Scientist: The target is a Cro-like regulatory protein: MTEVVPKITIKELRARHNLTQEEFAKSVGTTPQTVSAWEKNQLSISPKNMVVICNKYNIQSSDLYGI

The starting antibody Fv, with heavy (HC) and light (LC) chains each numbered sequentially, is: VH: QVQLVQSGAEVKKPGASVKVSCKASGYTFTESVIHWVRQAPGQGLEWVGWIFLFDGLTFYAQKFRGRVTMTRDTSISTAYMELSRLRSDDTAVYYCARENFDFELSSPWLDPWGRGTLVTVSS VL: QAVLTQPPSVSGAPGQRVTISCTGSSSKSGKFEYVHWYQQLPGTAPKLLIYENNKRPSGVPDRFSGSKSGTSASLAITGLQAEDEADYYCQSTDTNSRATVFGGGTQLTVL

The predicted pose of the binder on its target:
């Protein structure tokens, strides 16, 4: 039985686009400090910001929340 | 301004299922999380789970896993909670409530609440 | 499992001050950073009273206040009125599991 859900980190996502934390933050309308916090705990991404990230980068919220 | 309108009371027999609806208005439906919370007569509030309305991601309290299913229909701004294999101790008022955030690292709170849906399970 | 503990009941006379405690269990990985409070009048849905420990939403009188120190949060009601007779719940989120947790509730009686 396999129930592995694919997981993408914010760090991996921004690396794929060759972005610093500051550049990633600008792309989704937040601060580099907030992006740094997300990289430490992706469950801290608010629902509103999750919608922005998922729409901008065409991913599902489960990819980032890992739930 | 923001309102959550729930479906009417239900009477069910043990072993049946019930599906409660929660229609939202006055906010962007898909950017939020809806929580379901129940309250048995004379008892406290018991969290059932939440659904992220953007993509339907769900998270259930351990007690309800395997019996609860939360869904939504974004075209009519409505969330649903279905509870199966009902028992008499599932008799409760079932509330939906909207999740709120102030900033990224805060703990979410619930506002507003629907008025509740009484589900009575009797043999 | 992380738990929020409230006294089952408190009472006070009109005009007095009462407090209701909400104490988080366990010091390990499960923690409660912010506590919220709800008032539930008889026969009604819960209503948000205090959020993020000490913030009061618009329309809630300033005689309701909240505080938190360490693992313990407190709701204070001053100038106690008959209509304050209700059940009061604290709520938080377990920082580790992201599960929502309610306290057991406190029945306030106004004597």

Colleague: Every structure and every effect on binding we discuss is computed, not measured.

Scientist: The first step changes HC valine 33 to lysine. The valine rests against target Pro47. What happens?

Colleague: Computed binding goes down sharply, and no reliable pose emerges. A long, charged side chain probably fits poorly where a small nonpolar one meets the proline ring.

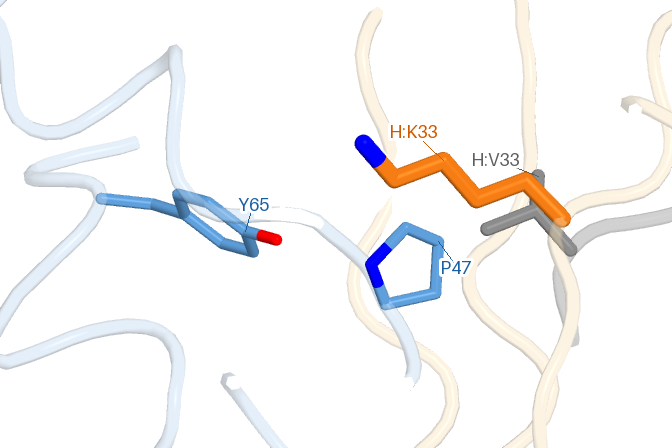
HC valine 33 to lysine, with the old side chain gray, the new one orange, and target Pro47 and Tyr65 blue. Here and below, any dashes link polar atoms that lie close in one sampled model; a bond that most other predictions lack is treated as absent in the text.

Scientist: What about HC phenylalanine 54 to tyrosine? That ring lies against target Val51, Cys54 and Asn55.

Colleague: Computed binding holds about level, so the incumbent stays. Tyrosine keeps those contacts and adds a hydrogen bond to target Asn55, which may only repay the cost of taking its hydroxyl out of water.

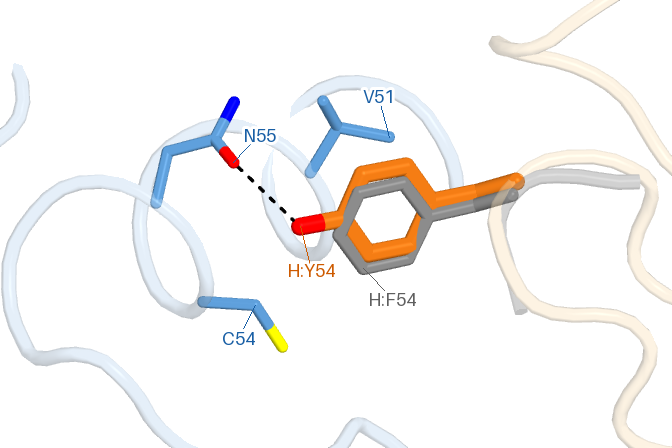
HC phenylalanine 54 to tyrosine, beside target Val51, Cys54 and Asn55.

Scientist: Next is HC aspartate 55 to glycine. The aspartate hydrogen-bonds to both the backbone and side chain of target Ser61.

Colleague: There is a large drop in computed binding, and the complex cannot be placed with confidence. Glycine has no side chain to accept those bonds, which suggests they anchor this loop.

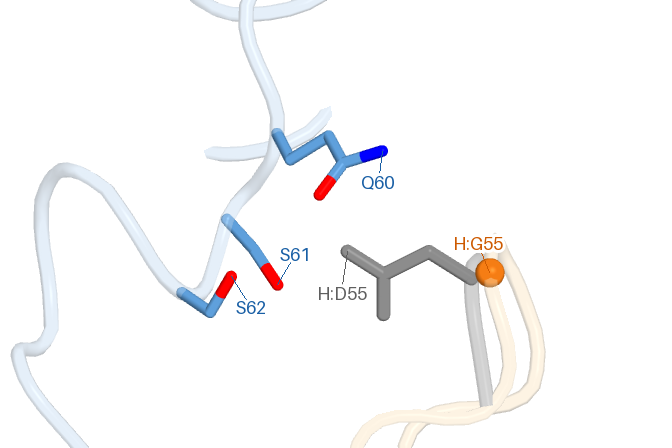
HC aspartate 55 to glycine, overlaid on the incumbent's pose, with target Gln60, Ser61 and Ser62.

Scientist: And HC leucine 57 to valine, where the leucine touches target Ser62, Tyr65 and Ile67?

Colleague: Computed binding goes down. Valine still meets target Ser62 and Ile67 but loses Tyr65, apparently being too short to span the patch.

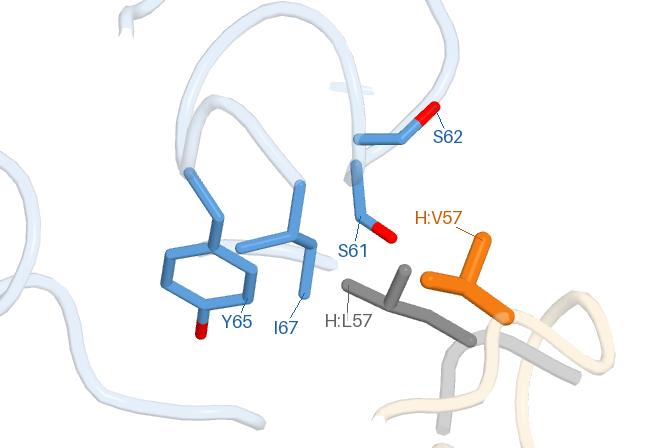
HC leucine 57 to valine, among target Ser61, Ser62, Tyr65 and Ile67.

Scientist: How does LC asparagine 96 to leucine fare? The asparagine only grazes target Leu43.

Colleague: It leaves computed binding essentially unchanged and is not kept. Leucine also just brushes target Leu43, so the added hydrophobic surface probably goes unused. Elsewhere, HC Glu104 loses its hydrogen bond to target Ser46.

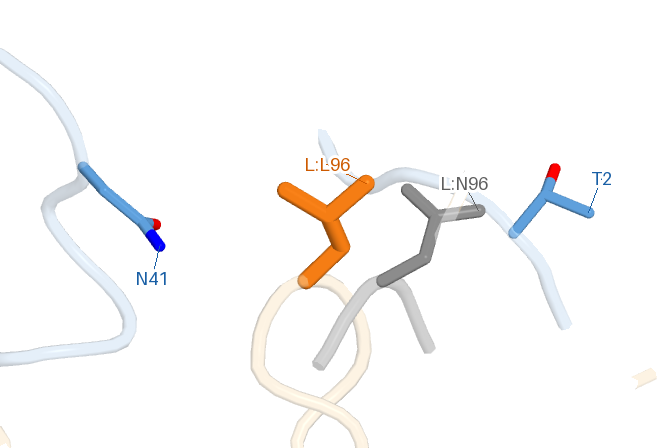
LC asparagine 96 to leucine, with target Thr2 and Asn41.

Scientist: This step pairs HC glutamate 31 to isoleucine with HC glutamate 104 to asparagine. HC Glu31 skims target Pro47, Lys48 and Val51. HC Glu104 sits against target Thr34 and Trp38 and hydrogen-bonds to Trp38, Ser46 and Asn49.

Colleague: Together they send computed binding down. HC Ile31 settles against target Lys48, while HC Asn104 makes only glancing contact with target Ala37 and Ser44. The lost hydrogen bonds are a plausible cause, but the two substitutions cannot be separated.

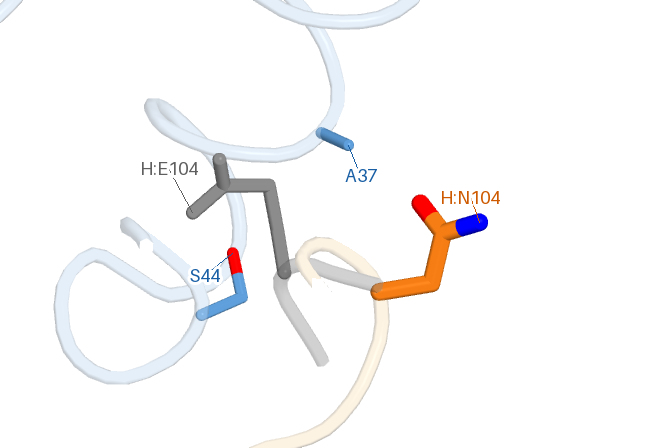
HC glutamate 104 to asparagine, with the incumbent overlaid on the new pose, near target Ala37 and Ser44.

Scientist: Back at the residue that bonds to target Ser61, what does HC aspartate 55 to alanine do?

Colleague: Computed binding falls steeply, with no dependable pose. Alanine is less flexible than glycine yet fares similarly, which points to the missing carboxylate more than to a loosened loop.

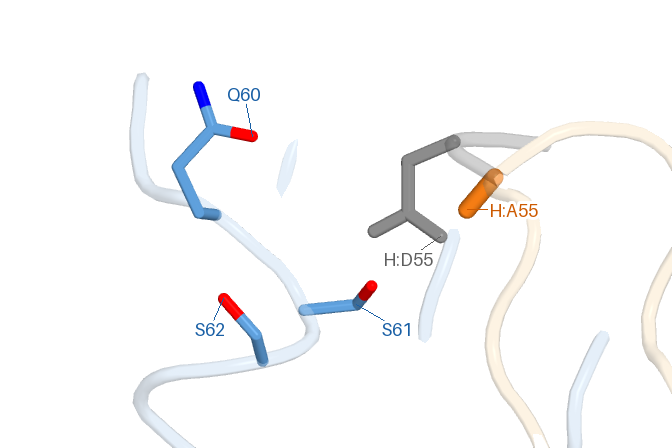
HC aspartate 55 to alanine, beside target Gln60, Ser61 and Ser62.

Scientist: Now HC glutamate 31 to lysine comes with LC arginine 98 to asparagine. The glutamate lightly touches target Pro47, Lys48 and Val51, while the arginine lies against target Leu43 and hydrogen-bonds to its backbone.

Colleague: The pair takes computed binding far down and leaves the pose uncertain. The new lysine might repel target Lys48, and asparagine might fall short of target Leu43. Either or both could be responsible.

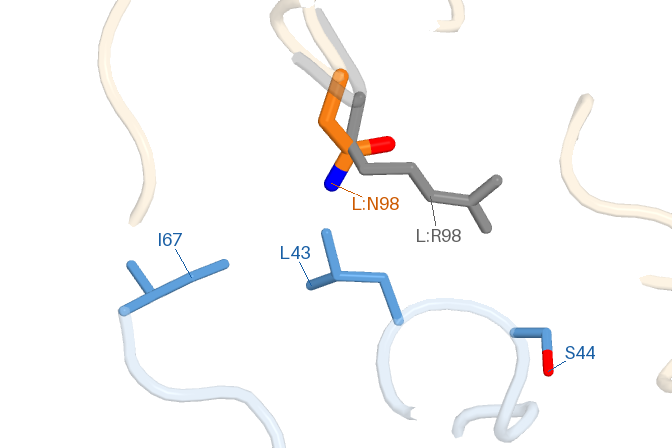
LC arginine 98 to asparagine, overlaid on the incumbent's pose, with target Leu43, Ser44 and Ile67.

Scientist: What of HC leucine 57 to glutamine, in the patch formed by target Ser62, Tyr65 and Ile67?

Colleague: Computed binding declines. Glutamine keeps those contacts and even hydrogen-bonds to target Ser61 and the backbones of Ser62 and Ile67. Those bonds may not offset burying a polar amide against a largely nonpolar surface.

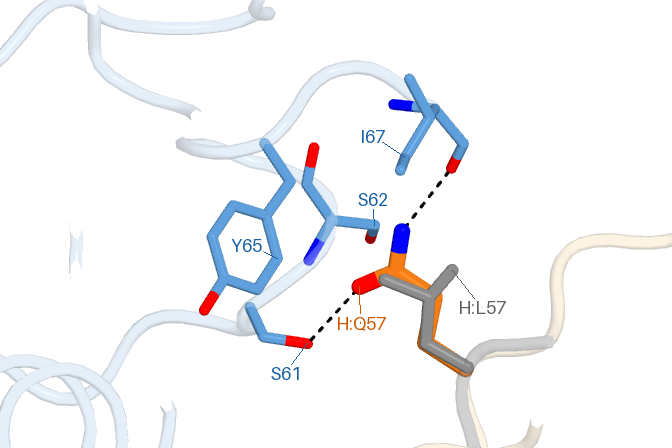
HC leucine 57 to glutamine, among target Ser61, Ser62, Tyr65 and Ile67.

Scientist: Suppose HC aspartate 55 to isoleucine accompanies HC leucine 57 to phenylalanine. That involves the bonds to target Ser61 and the same neighbouring patch.

Colleague: Computed binding goes down a long way, and no trustworthy pose is available. Losing the aspartate could suffice, judging by glycine and alanine, but this step cannot reveal the phenylalanine's share.

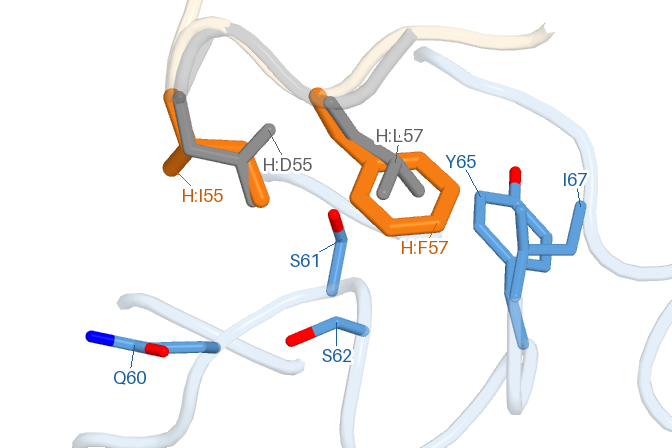
HC leucine 57 to phenylalanine and HC aspartate 55 to isoleucine, overlaid on the incumbent's pose, with target Gln60, Ser61, Ser62, Tyr65 and Ile67.

Scientist: Next come HC leucine 105 to tyrosine and HC proline 108 to serine. The leucine grazes target Ala37 and Ser44, and the proline has no consistent contact.

Colleague: Computed binding goes up, and both substitutions enter the incumbent. Neither new residue steadily touches the target, but HC Phe101 gains contact with target Ser44, and HC Phe103 with target Thr34. HC Glu104 loses its packing against target Thr34 and Trp38 and its bond to the Ser46 backbone. The loop seems to resettle, though neither substitution can take the credit alone.

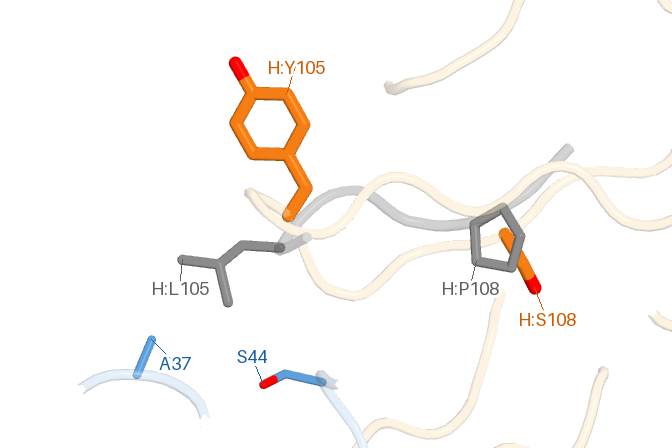
HC leucine 105 to tyrosine and HC proline 108 to serine, with target Ala37 and Ser44.

Scientist: And HC leucine 57 to phenylalanine by itself? In this incumbent, the leucine touches target Ser61, Ser62 and Ile67.

Colleague: That brings computed binding down sharply. The ring meets target Ser62, Tyr65 and Ile67. LC Arg98 trades its bond to the target Leu43 backbone for one to Tyr65, and the LC Thr95 backbone gains a bond to target Asn41. The bulkier ring may push the partners into a poorer fit.

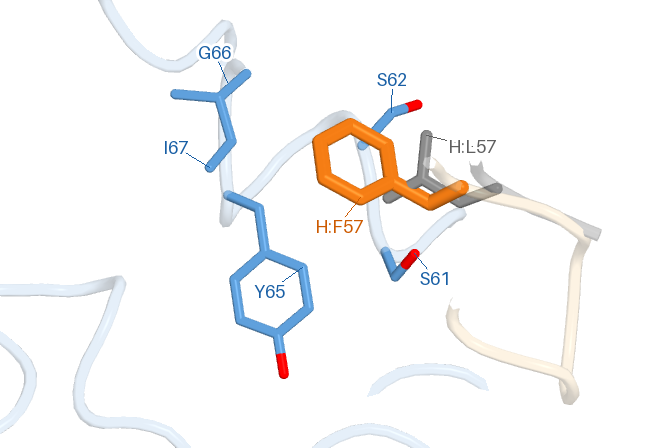
HC leucine 57 to phenylalanine, among target Ser61, Ser62, Tyr65, Gly66 and Ile67.

Scientist: What about HC phenylalanine 103 to aspartate? The ring rests on target Thr34, Ala37 and Trp38.

Colleague: Computed binding rises, making this the incumbent. The aspartate hydrogen-bonds to target Ser46 and Asn49, and the LC Thr95 backbone picks up a bond to target Asn41. A short carboxylate probably suits the serine hydroxyl and asparagine amide, which are both hydrogen-bond donors.

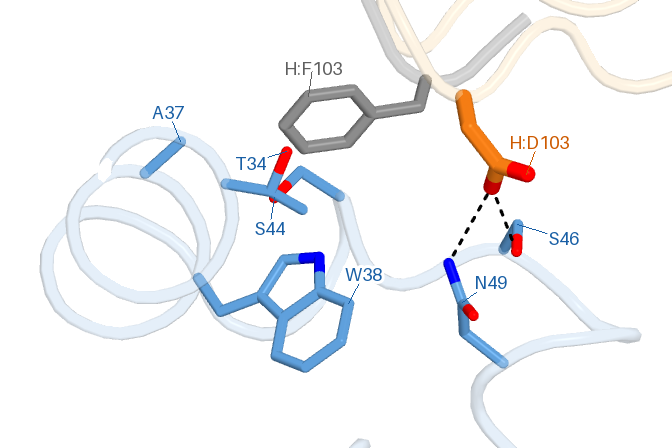
HC phenylalanine 103 to aspartate, with target Thr34, Ala37, Trp38, Ser44, Ser46 and Asn49.

Scientist: Then there is LC arginine 98 to valine. The arginine now bonds to the backbones of target Leu43 and Ile45 and leans on Leu43 and Tyr65.

Colleague: Computed binding goes down, so arginine stays. Valine retains only the packing against target Leu43, and HC Asp55 loses its bond to the target Ser61 backbone. The position seems to need arginine's reach and hydrogen-bond donors.

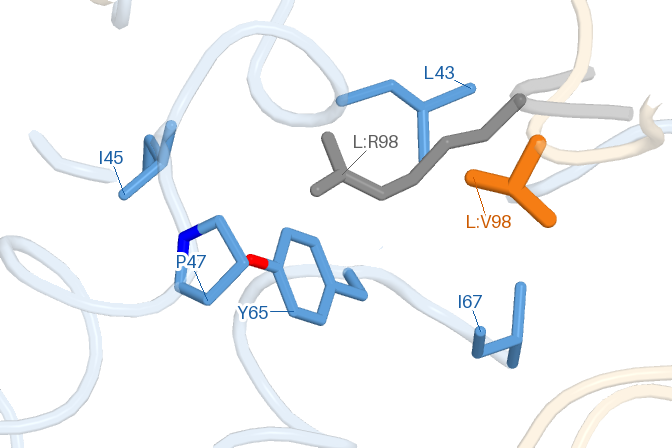
LC arginine 98 to valine, with target Leu43, Ile45, Pro47, Tyr65 and Ile67.

Scientist: How about HC leucine 53 to proline? The leucine makes no lasting contact with the target.

Colleague: Computed binding goes up, and the substitution is kept. Proline makes no lasting contact either, although HC Glu31 now rests against target Lys48. The contacts hardly explain the gain; proline may steady the loop between HC Phe52 and HC Phe54.

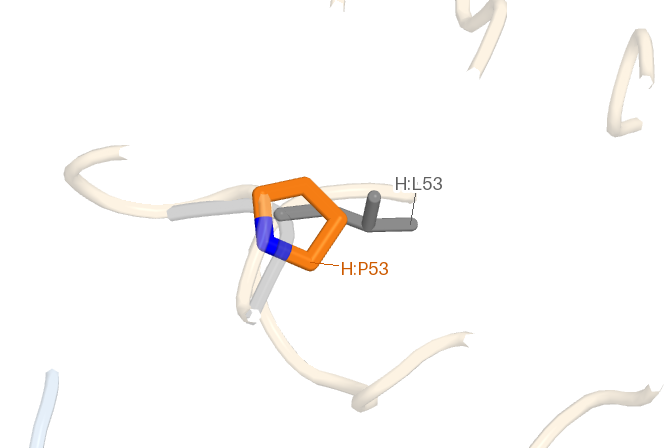
HC leucine 53 to proline, with no target residue near enough to draw.

Scientist: Which design comes out best overall?

Colleague: The incumbent carrying HC Pro53, Asp103, Tyr105 and Ser108, whose computed binding is far above the start's and whose interface is confidently predicted: VH: QVQLVQSGAEVKKPGASVKVSCKASGYTFTESVIHWVRQAPGQGLEWVGWIFPFDGLTFYAQKFRGRVTMTRDTSISTAYMELSRLRSDDTAVYYCARENFDDEYSSSWLDPWGRGTLVTVSS VL: QAVLTQPPSVSGAPGQRVTISCTGSSSKSGKFEYVHWYQQLPGTAPKLLIYENNKRPSGVPDRFSGSKSGTSASLAITGLQAEDEADYYCQSTDTNSRATVFGGGTQLTVL

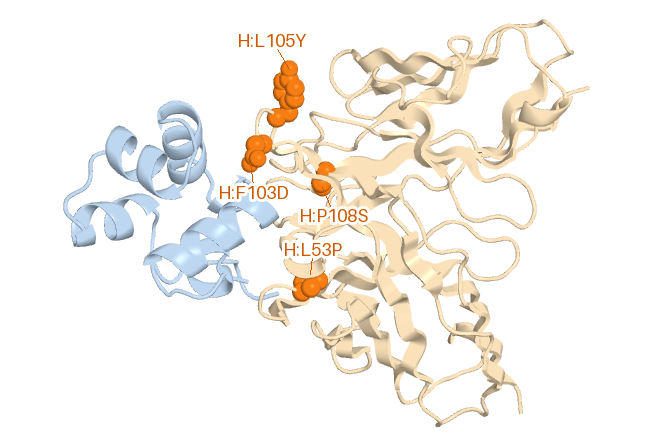
The whole final complex, with the target pale blue, the binder pale orange, and side chains that differ from the start as orange spheres.

Scientist: So what does this target want from a binder?

Colleague: The predictions favor a nonpolar core. Small HC Val33 meets target Pro47, aromatic HC Phe52 and Phe54 cover the surface around target Val51, and HC Trp50 and Phe59 meet target Ile67. HC Phe101 lies along target Ser44 to Pro47. At HC 57, leucine does better than the shorter, polar or aromatic alternatives tried.

Around that core, they favor well-placed polar groups: HC Asp55 for target Ser61, HC Asp103 for target Ser46 and Asn49, and LC Arg98 for the target Leu43 backbone. Loop residues without steady contacts, such as HC Pro53, can help too. They argue against lysine at HC 33, removing the carboxylate at HC 55, shortening LC Arg98, and assuming that an extra hydrogen bond raises computed binding.